# Mutating a minibinder against a putative restriction endonuclease

The target is a putative restriction endonuclease domain-containing protein from Cytophagales, possibly just one domain of it. Its binding site is built from β-strands, their adjoining loops and a neighbouring helical surface.

Target sequence: MGQAKPKQTHYSYPEYLDLEQTDGTRYEYYHGEVFAMSGGTINHNRIANNTHHLIDNLISDDCDVFTGDIKVEILANTHYVYPDVVYTCAPKDLEDGQDHKITSPSLVVEVLSKSTRQYDKDQKQNTYMRIPSLRYYILIDQYKYFVEVYERQEGFWKYTTYQQPEDTITLVQLNLHLTVKDIYRKVKF

Starting binder, 67 residues: MKRTPVVEKDEDGNIYVSLVDEDGKELFPKIMIDADEDDFGKMMSRQFSEEEAKEALEKLREVLKQR

Computed backbone of the complex, before any changes:
């Protein structure tokens, strides 16, 4: 006589890896807690793909940019996330095409949904700022023209918002620039 | 744990905000913003509870009165 398998409230790191492999679902991981990744809206997907394409067209061959499926290790065996767009120029992140994770991103982009906006603030934002390689953390609203940019400085982060389609977002430390209009191409509010 | 907003202005007029614990330890690196209440309010909604954001805004207004 079978019972439904009980849900665990705590996963060791090996148990987390096993869960992803057997379940076929991506999970973010934080100190033993797992958080299932859910599908996004059409506009979420458009924004992520637009942002990826804009960056990909501007970067050198020594760098790469990924969407959705690449895990970022914030802290080994302890904290793993799946940002919507990840950009890295670290050779160690790019040398093994069979690898599943990135440890030294320079830019992370999150496309916000209503439910994850509060959770992301409480759990992710402060931990992204701990990644030594990270120069930019970008939040993109999917319900209006609104892009938030955190830029690492010496001893602080600079916060800037962009709300007009004609606005240009200049990422000086990465030699990249994006327009709000291009990020939101084909998005219908 | 009690978290307390800290708002400061430097000699150039740049506004810095942080959130400190009971021991005065910064819970995240300071965030610099332009001295614009709208941008301050947007950033506050990302990091702060409703009560913390209200306290931080009051502190911003006090800092903006200073020359």
């Amino acid at each position: 006589m079978g019972q439904a398998k009980p849900k665990q409230t705590h996963y060791s790191y090996p148990e987390y890896l096993d869960l992803e492999q057997t379940d076929g679902t991506r999970y973010e991981y934080y100190h033993g807690e797992v958080f299932a990744m859910s599908g996004g809206t059409i506009n979420h997907n458009r924004i992520a793909n637009n942002t990826h394409h804009l960056i990909d067209n501007l970067i050198s061959d020594d760098c790469d940019v990924f969407t959705g499926d690449i895990k970022v290790e914030i802290l080994a065996n302890t904290h793993y996330v799946y940002p919507d767009v990840v950009y890295t120029c670290a050779p160690k992140d790019l040398e093994d095409g069979q690898d599943h994770k990135i440890t030294s991103p320079s830019l992370v982009v999150e496309v916000l949904s209503k439910s994850t906006r509060q959770y992301d603030k409480d759990q992710k934002q402060n931990t992204y700022m701990r990644i030594p390689s990270l120069r930019y953390y970008i939040l993109i609203d999917q319900y209006k023209y609104f892009v938030e940019v955190y830029e690492r400085q010496e001893g602080f982060w600079k916060y800037t918002t962009y709300q007009q389609p004609e606005d240009t977002i200049t990422l000086v430390q990465l030699n990249l620039h994006l327009t709000v209009k291009d990020i939101y191409r084909k998005v219908k509010f | 744990m009690k978290r307390t907003p800290v708002v400061e202005k430097d000699e150039d007029g740049n506004i810095y905000v942080s959130l400190v614990d009971e021991d005065g330890k910064e819970l995240f690196p300071k965030i610099m913003i332009d001295a614009d209440e709208d941008d301050f309010g947007k950033m506050m909604s990302r990091q702060f509870s409703e009560e913390e954001a209200k306290e931080a805004l009051e502190k911003l207004r006090e800092v903006l009165k200073q020359r």

All structures and binding outcomes here are computer predictions, not measurements.

In the starting model, binder loop residues K30 and M32 form backbone hydrogen bonds with the target strand carrying W157 and Y159. The binder's first helix lies against target Q125, F146, E148 and Y159. Each candidate is made from the best design so far and compared with it. Throughout, residues numbered above 100 are the target's.

## 1. K42H + S45Q

Two mutations are made in the binder's first helix, K42H + S45Q, and predicted binding is essentially unchanged. Histidine keeps the lysine's packing against target F146 but drops its hydrogen bond to Q163, which suggests that bond is dispensable. Binder S45 only grazes target K121, and the glutamine finds no lasting partner. Neither mutation is kept.

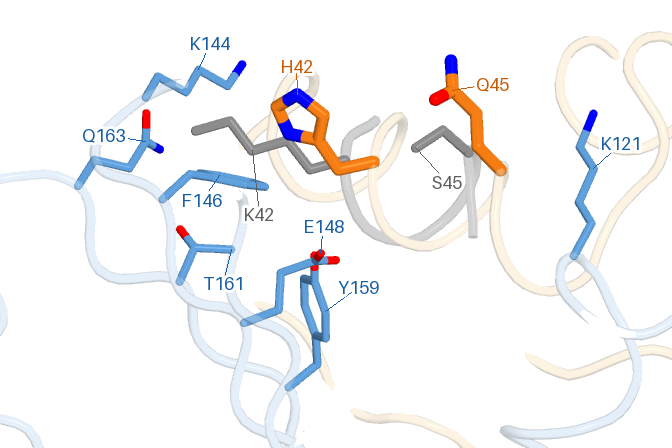
K42H + S45Q near target K121, F146 and Q163, with old side chains in gray, new ones in orange and target residues in blue. Dashes in these pictures mark polar contacts in a single prediction; a bond that most other predictions lack is treated as absent in the text.

## 2. P29M + K42Y

The modelled complex suggests that P29M + K42Y leaves binding about where it was. In the binder loop, proline rests on target M129 and W157, whereas methionine lies against G155, F156 and W157. The tyrosine keeps target F146 and adds Y159. Meanwhile, binder F28 and Q47 lose their packing on target N126 and Q125, respectively, so gains and losses may cancel. The starting design stays.

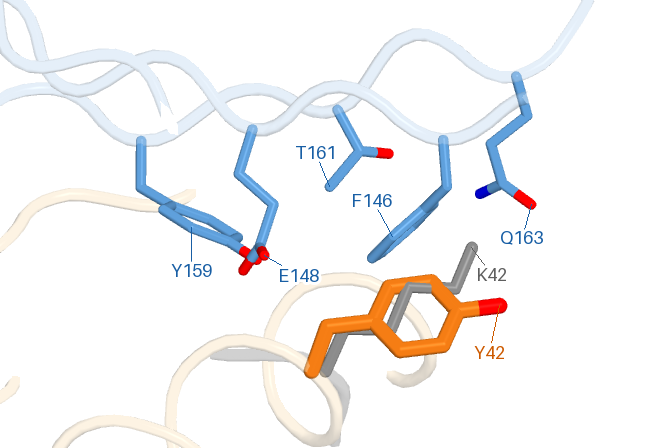
K42Y beside target F146, E148 and Y159.

## 3. D39V

The predicted grip of the D39V variant on the target tightens. This residue of the binder helix trades a hydrogen bond to target T161 for packing against Y159. Aspartate is costly to strip of water, so a small hydrocarbon probably makes a better neighbour for the aromatic ring. The gain comes even though binder R46 loses its packing against target E148. D39V is carried forward.

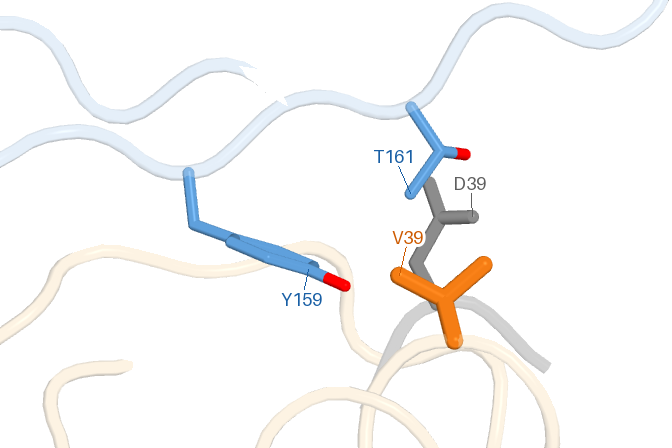
D39V with target Y159 and T161.

## 4. Q47T

When you put Q47T into the binder helix, predicted affinity holds. Glutamine leans on target Q125, and the shorter threonine hydrogen-bonds to it instead. Binder R3 also picks up a salt bridge with target D122. Such polar pairings compete with water, which may be why they bring no net benefit. Q47 stays.

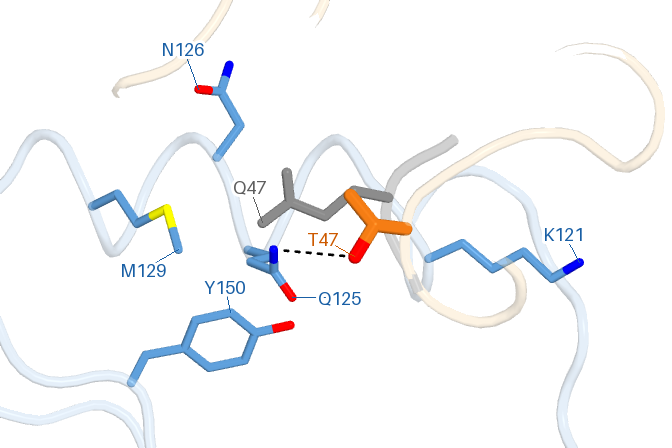
Q47T among target Q125, N126, M129 and Y150.

## 5. I33V

Introduced into the binder loop, I33V is a predicted improvement for binding. Both side chains sit against target Y159, with valine smaller by one carbon, and binder R46 gains packing against target Q125. My inference is that less bulk lets the loop and helix settle more comfortably, though the contact at position 33 does not itself explain the gain. I33V joins D39V in the best design so far.

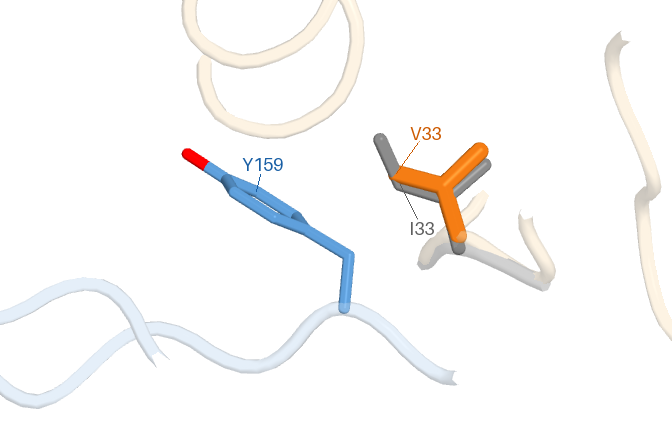
I33V next to target Y159.

## 6. S18T

For S18T, computed binding is practically unaltered. The position lies in the binder's second strand, where neither serine nor threonine makes sustained contact with the target. Threonine generally suits strands, but no benefit shows here, and S18 is retained.

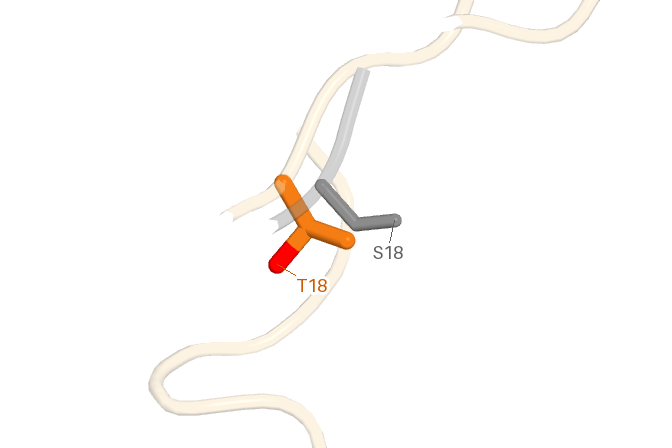
S18T, with no target residue near enough to be drawn.

## 7. V33F

The binder loop receives V33F, and the predicted outcome is a decline in binding. Phenylalanine still meets target Y159, but in the helix, binder M43 loses its packing on target Y150 and R46 its packing on Q125. The ring may wedge the helix away. That fits the size trend at this position, where valine outranks both isoleucine and phenylalanine. V33 stays.

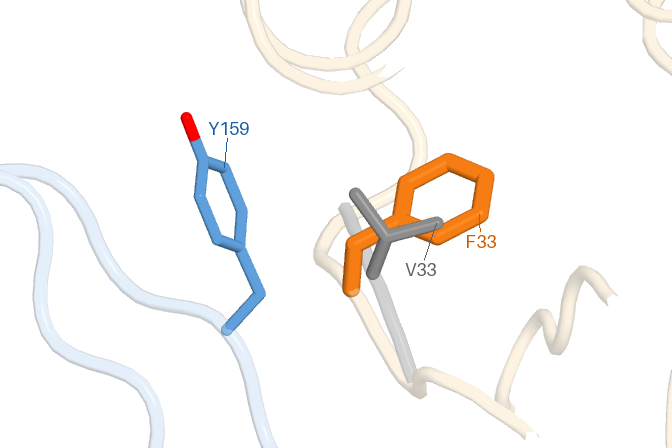
V33F alongside target Y159.

## 8. Q47M

The model suggests that Q47M makes little difference to binding. In the best design so far, binder Q47 only skims target K121, Q125, N126, M129 and Y150. Methionine settles against N126 and M129, a chemically reasonable home for its nonpolar chain, yet the closer contact brings no clear advantage. It is not adopted.

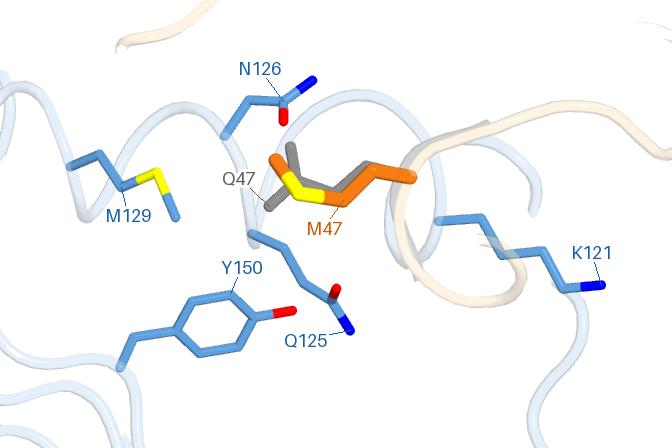
Q47M with target Q125, N126 and M129.

## 9. V39M

With V39M, the binder's predicted grip loosens sharply. Valine packs against target Y159, while the longer methionine lies on T161 instead, and binder R46 loses its packing on target Q125. Hydrophobicity alone is evidently not enough at this helix position. Methionine is probably too long for the space beside the tyrosine and disturbs the seating of the helix. V39 is retained.

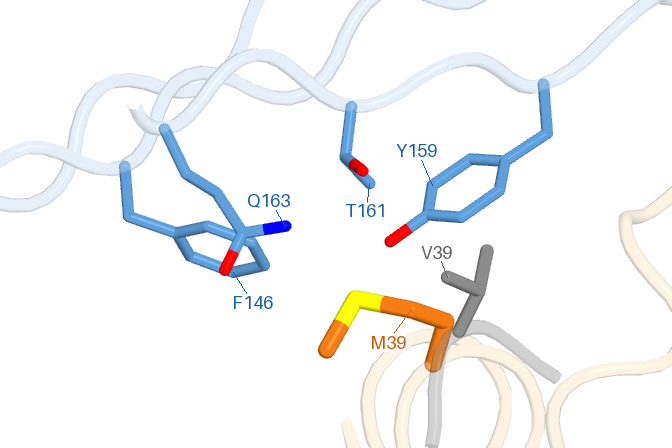
V39M near target F146, Y159 and T161.

## 10. Q47L

Put Q47L into the binder, and expected affinity stays level. Leucine replaces the glutamine's glancing contacts with packing against target Q125, and binder I31 gains contact with target W157. Threonine, methionine and leucine all fare much like glutamine, so this end of the helix appears permissive. The mutation is not carried forward.

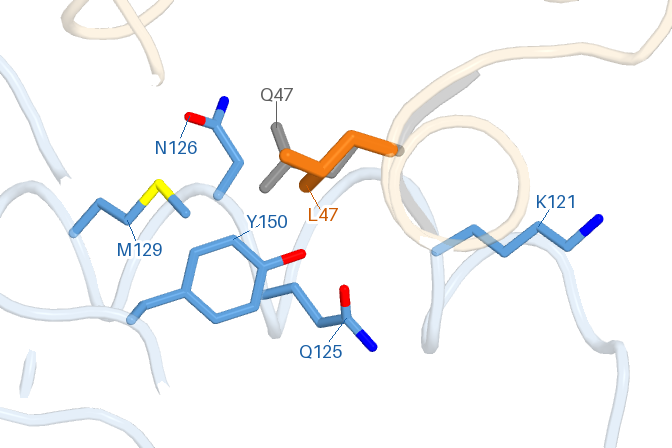
Q47L beside target K121, Q125 and N126.

## 11. M44A + F48M

Introduced together, M44A + F48M improve predicted binding. Binder position 44 is in the first helix and 48 in the loop after it, and neither holds a steady contact with the target before or after. Elsewhere, binder P29 gains packing on target M129, binder K42 is no longer close to the like-charged target K144, and binder M43 loses its packing on target Y150.

The effect is presumably indirect, perhaps repacking within the binder that adjusts the helix and eases charge repulsion. Neither mutation can be credited alone, and both are carried forward.

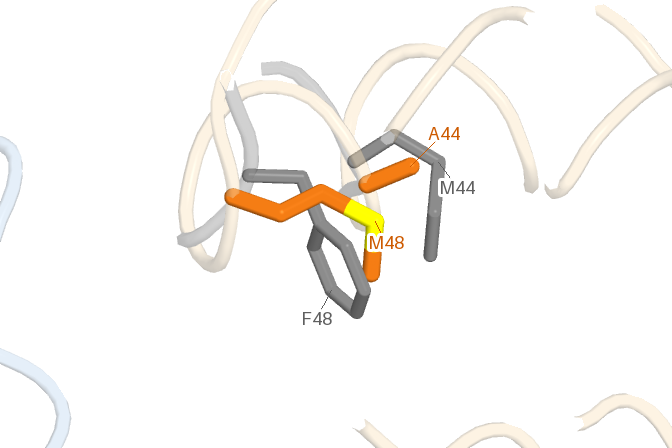
M44A + F48M, with no target residue close enough to appear.

## 12. P29M + R46K

For P29M + R46K, computed binding is weaker. M29 again gives up target M129 for G155 and F156 while keeping W157, and binder I31 also loses M129. In the helix, arginine packs against target Q125 and L139 and forms a salt bridge with E148. Lysine keeps Q125 and the bridge but packs on E148 in place of L139. Binder K42 loses its packing on E148 and comes near target K144 again.

New packing of binder K30 on target F156 and M43 on Y150 does not compensate. Since P29M belonged to a neutral pair earlier, I suspect the loss of arginine's broad guanidinium group, but no candidate isolates it. Neither mutation is kept.

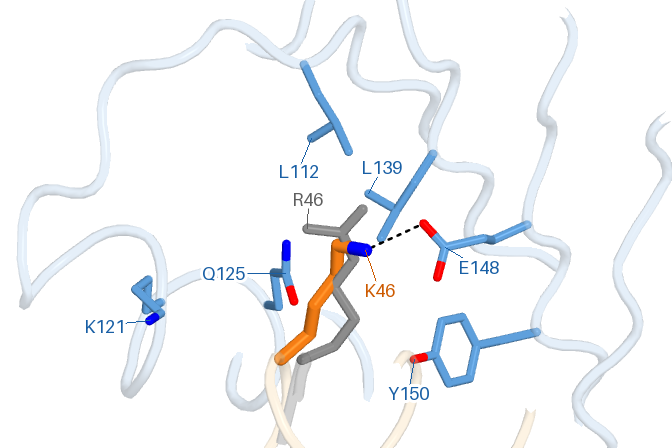
R46K among target Q125, L139 and E148.

## 13. M32L

The binder loop takes M32L, with no appreciable change in predicted binding. Leucine reproduces methionine's packing against target F156 and K158, and the backbone hydrogen bonds to W157 and Y159 persist. Binder M43 regains target Y150 without evident benefit. A nonpolar side chain of similar size seems to serve equally well, and M32 stays.

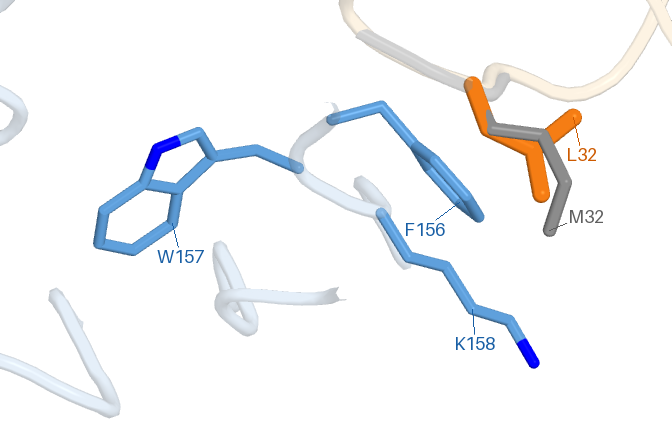
M32L with target F156, W157 and K158.

## 14. K30I + R46I

Modelling suggests that K30I + R46I loosens binding greatly. The variant cannot be placed reliably on the target, so its contacts are unknown. Beforehand, binder K30 pairs its backbone with target W157, while R46 lies against Q125 and L139 and pairs its charge with E148. Isoleucine cannot make that salt bridge, a plausible cause of the loss, although a branched residue at 30 could also disturb the loop. Both mutations are dropped.

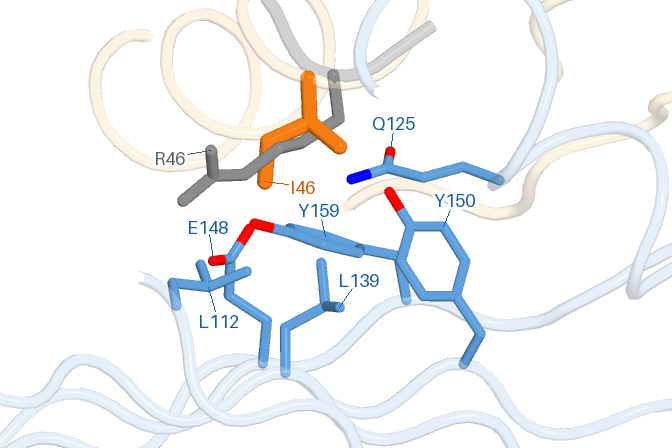
R46I, with the variant laid onto the earlier design's pose, near target Q125, L139 and E148.

## 15. M32Q + V39F

The predicted grip of the M32Q + V39F variant is far weaker. In the loop, glutamine preserves the backbone bonds and the contact with target F156 but loses K158. In the helix, phenylalanine rests on target T161 rather than Y159. Binder R46 loses its packing on Q125, and K42 leaves E148 and nears K144, although M43 regains Y150.

The shift to T161 and the loss at Q125 echo V39M, making bulk at 39 the likelier cause, but M32Q may contribute. Neither is kept.

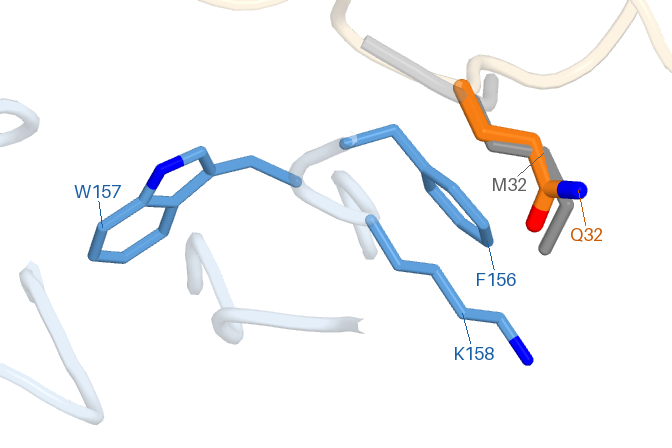
M32Q beside target F156, W157 and K158.

## The best design and what the target wants

The best design overall is candidate 11, carrying I33V + D39V + M44A + F48M. Its predicted binding is far better than that of the start, and its interface is modelled with confidence.

Final sequence: MKRTPVVEKDEDGNIYVSLVDEDGKELFPKIMVDADEDVFGKMASRQMSEEEAKEALEKLREVLKQR

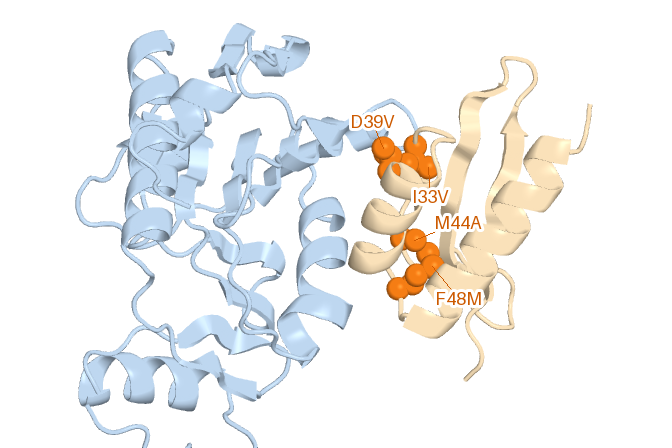
The whole final complex, with the target in pale blue, the binder in pale orange and the side chains of I33V + D39V + M44A + F48M as orange spheres.

The predictions favor a binder that pairs its backbone, at positions 30 and 32, with target W157 and Y159 and surrounds that pairing with largely nonpolar side chains. Methionine or leucine at 32 covers target F156 and K158. Binder Y16 also meets F156, F28 meets N126, P29 lies on M129 and W157, and I31 on M129 and Y150.

Around target Y159, they favor compact valines at binder 33 and 39, alongside M43. Larger residues at either position are best avoided, as is aspartate at 39. Arginine is worth preserving at binder 46, where it combines a salt bridge to target E148 with packing on Q125 and L139, although its replacements appear only in double mutants.

Binder positions 18, 42, 45 and 47 tolerate the substitutions tried without predicted gain. Away from direct contact, the predictions favor A44 and M48 as a pair, probably for the way they position the residues that do meet the target.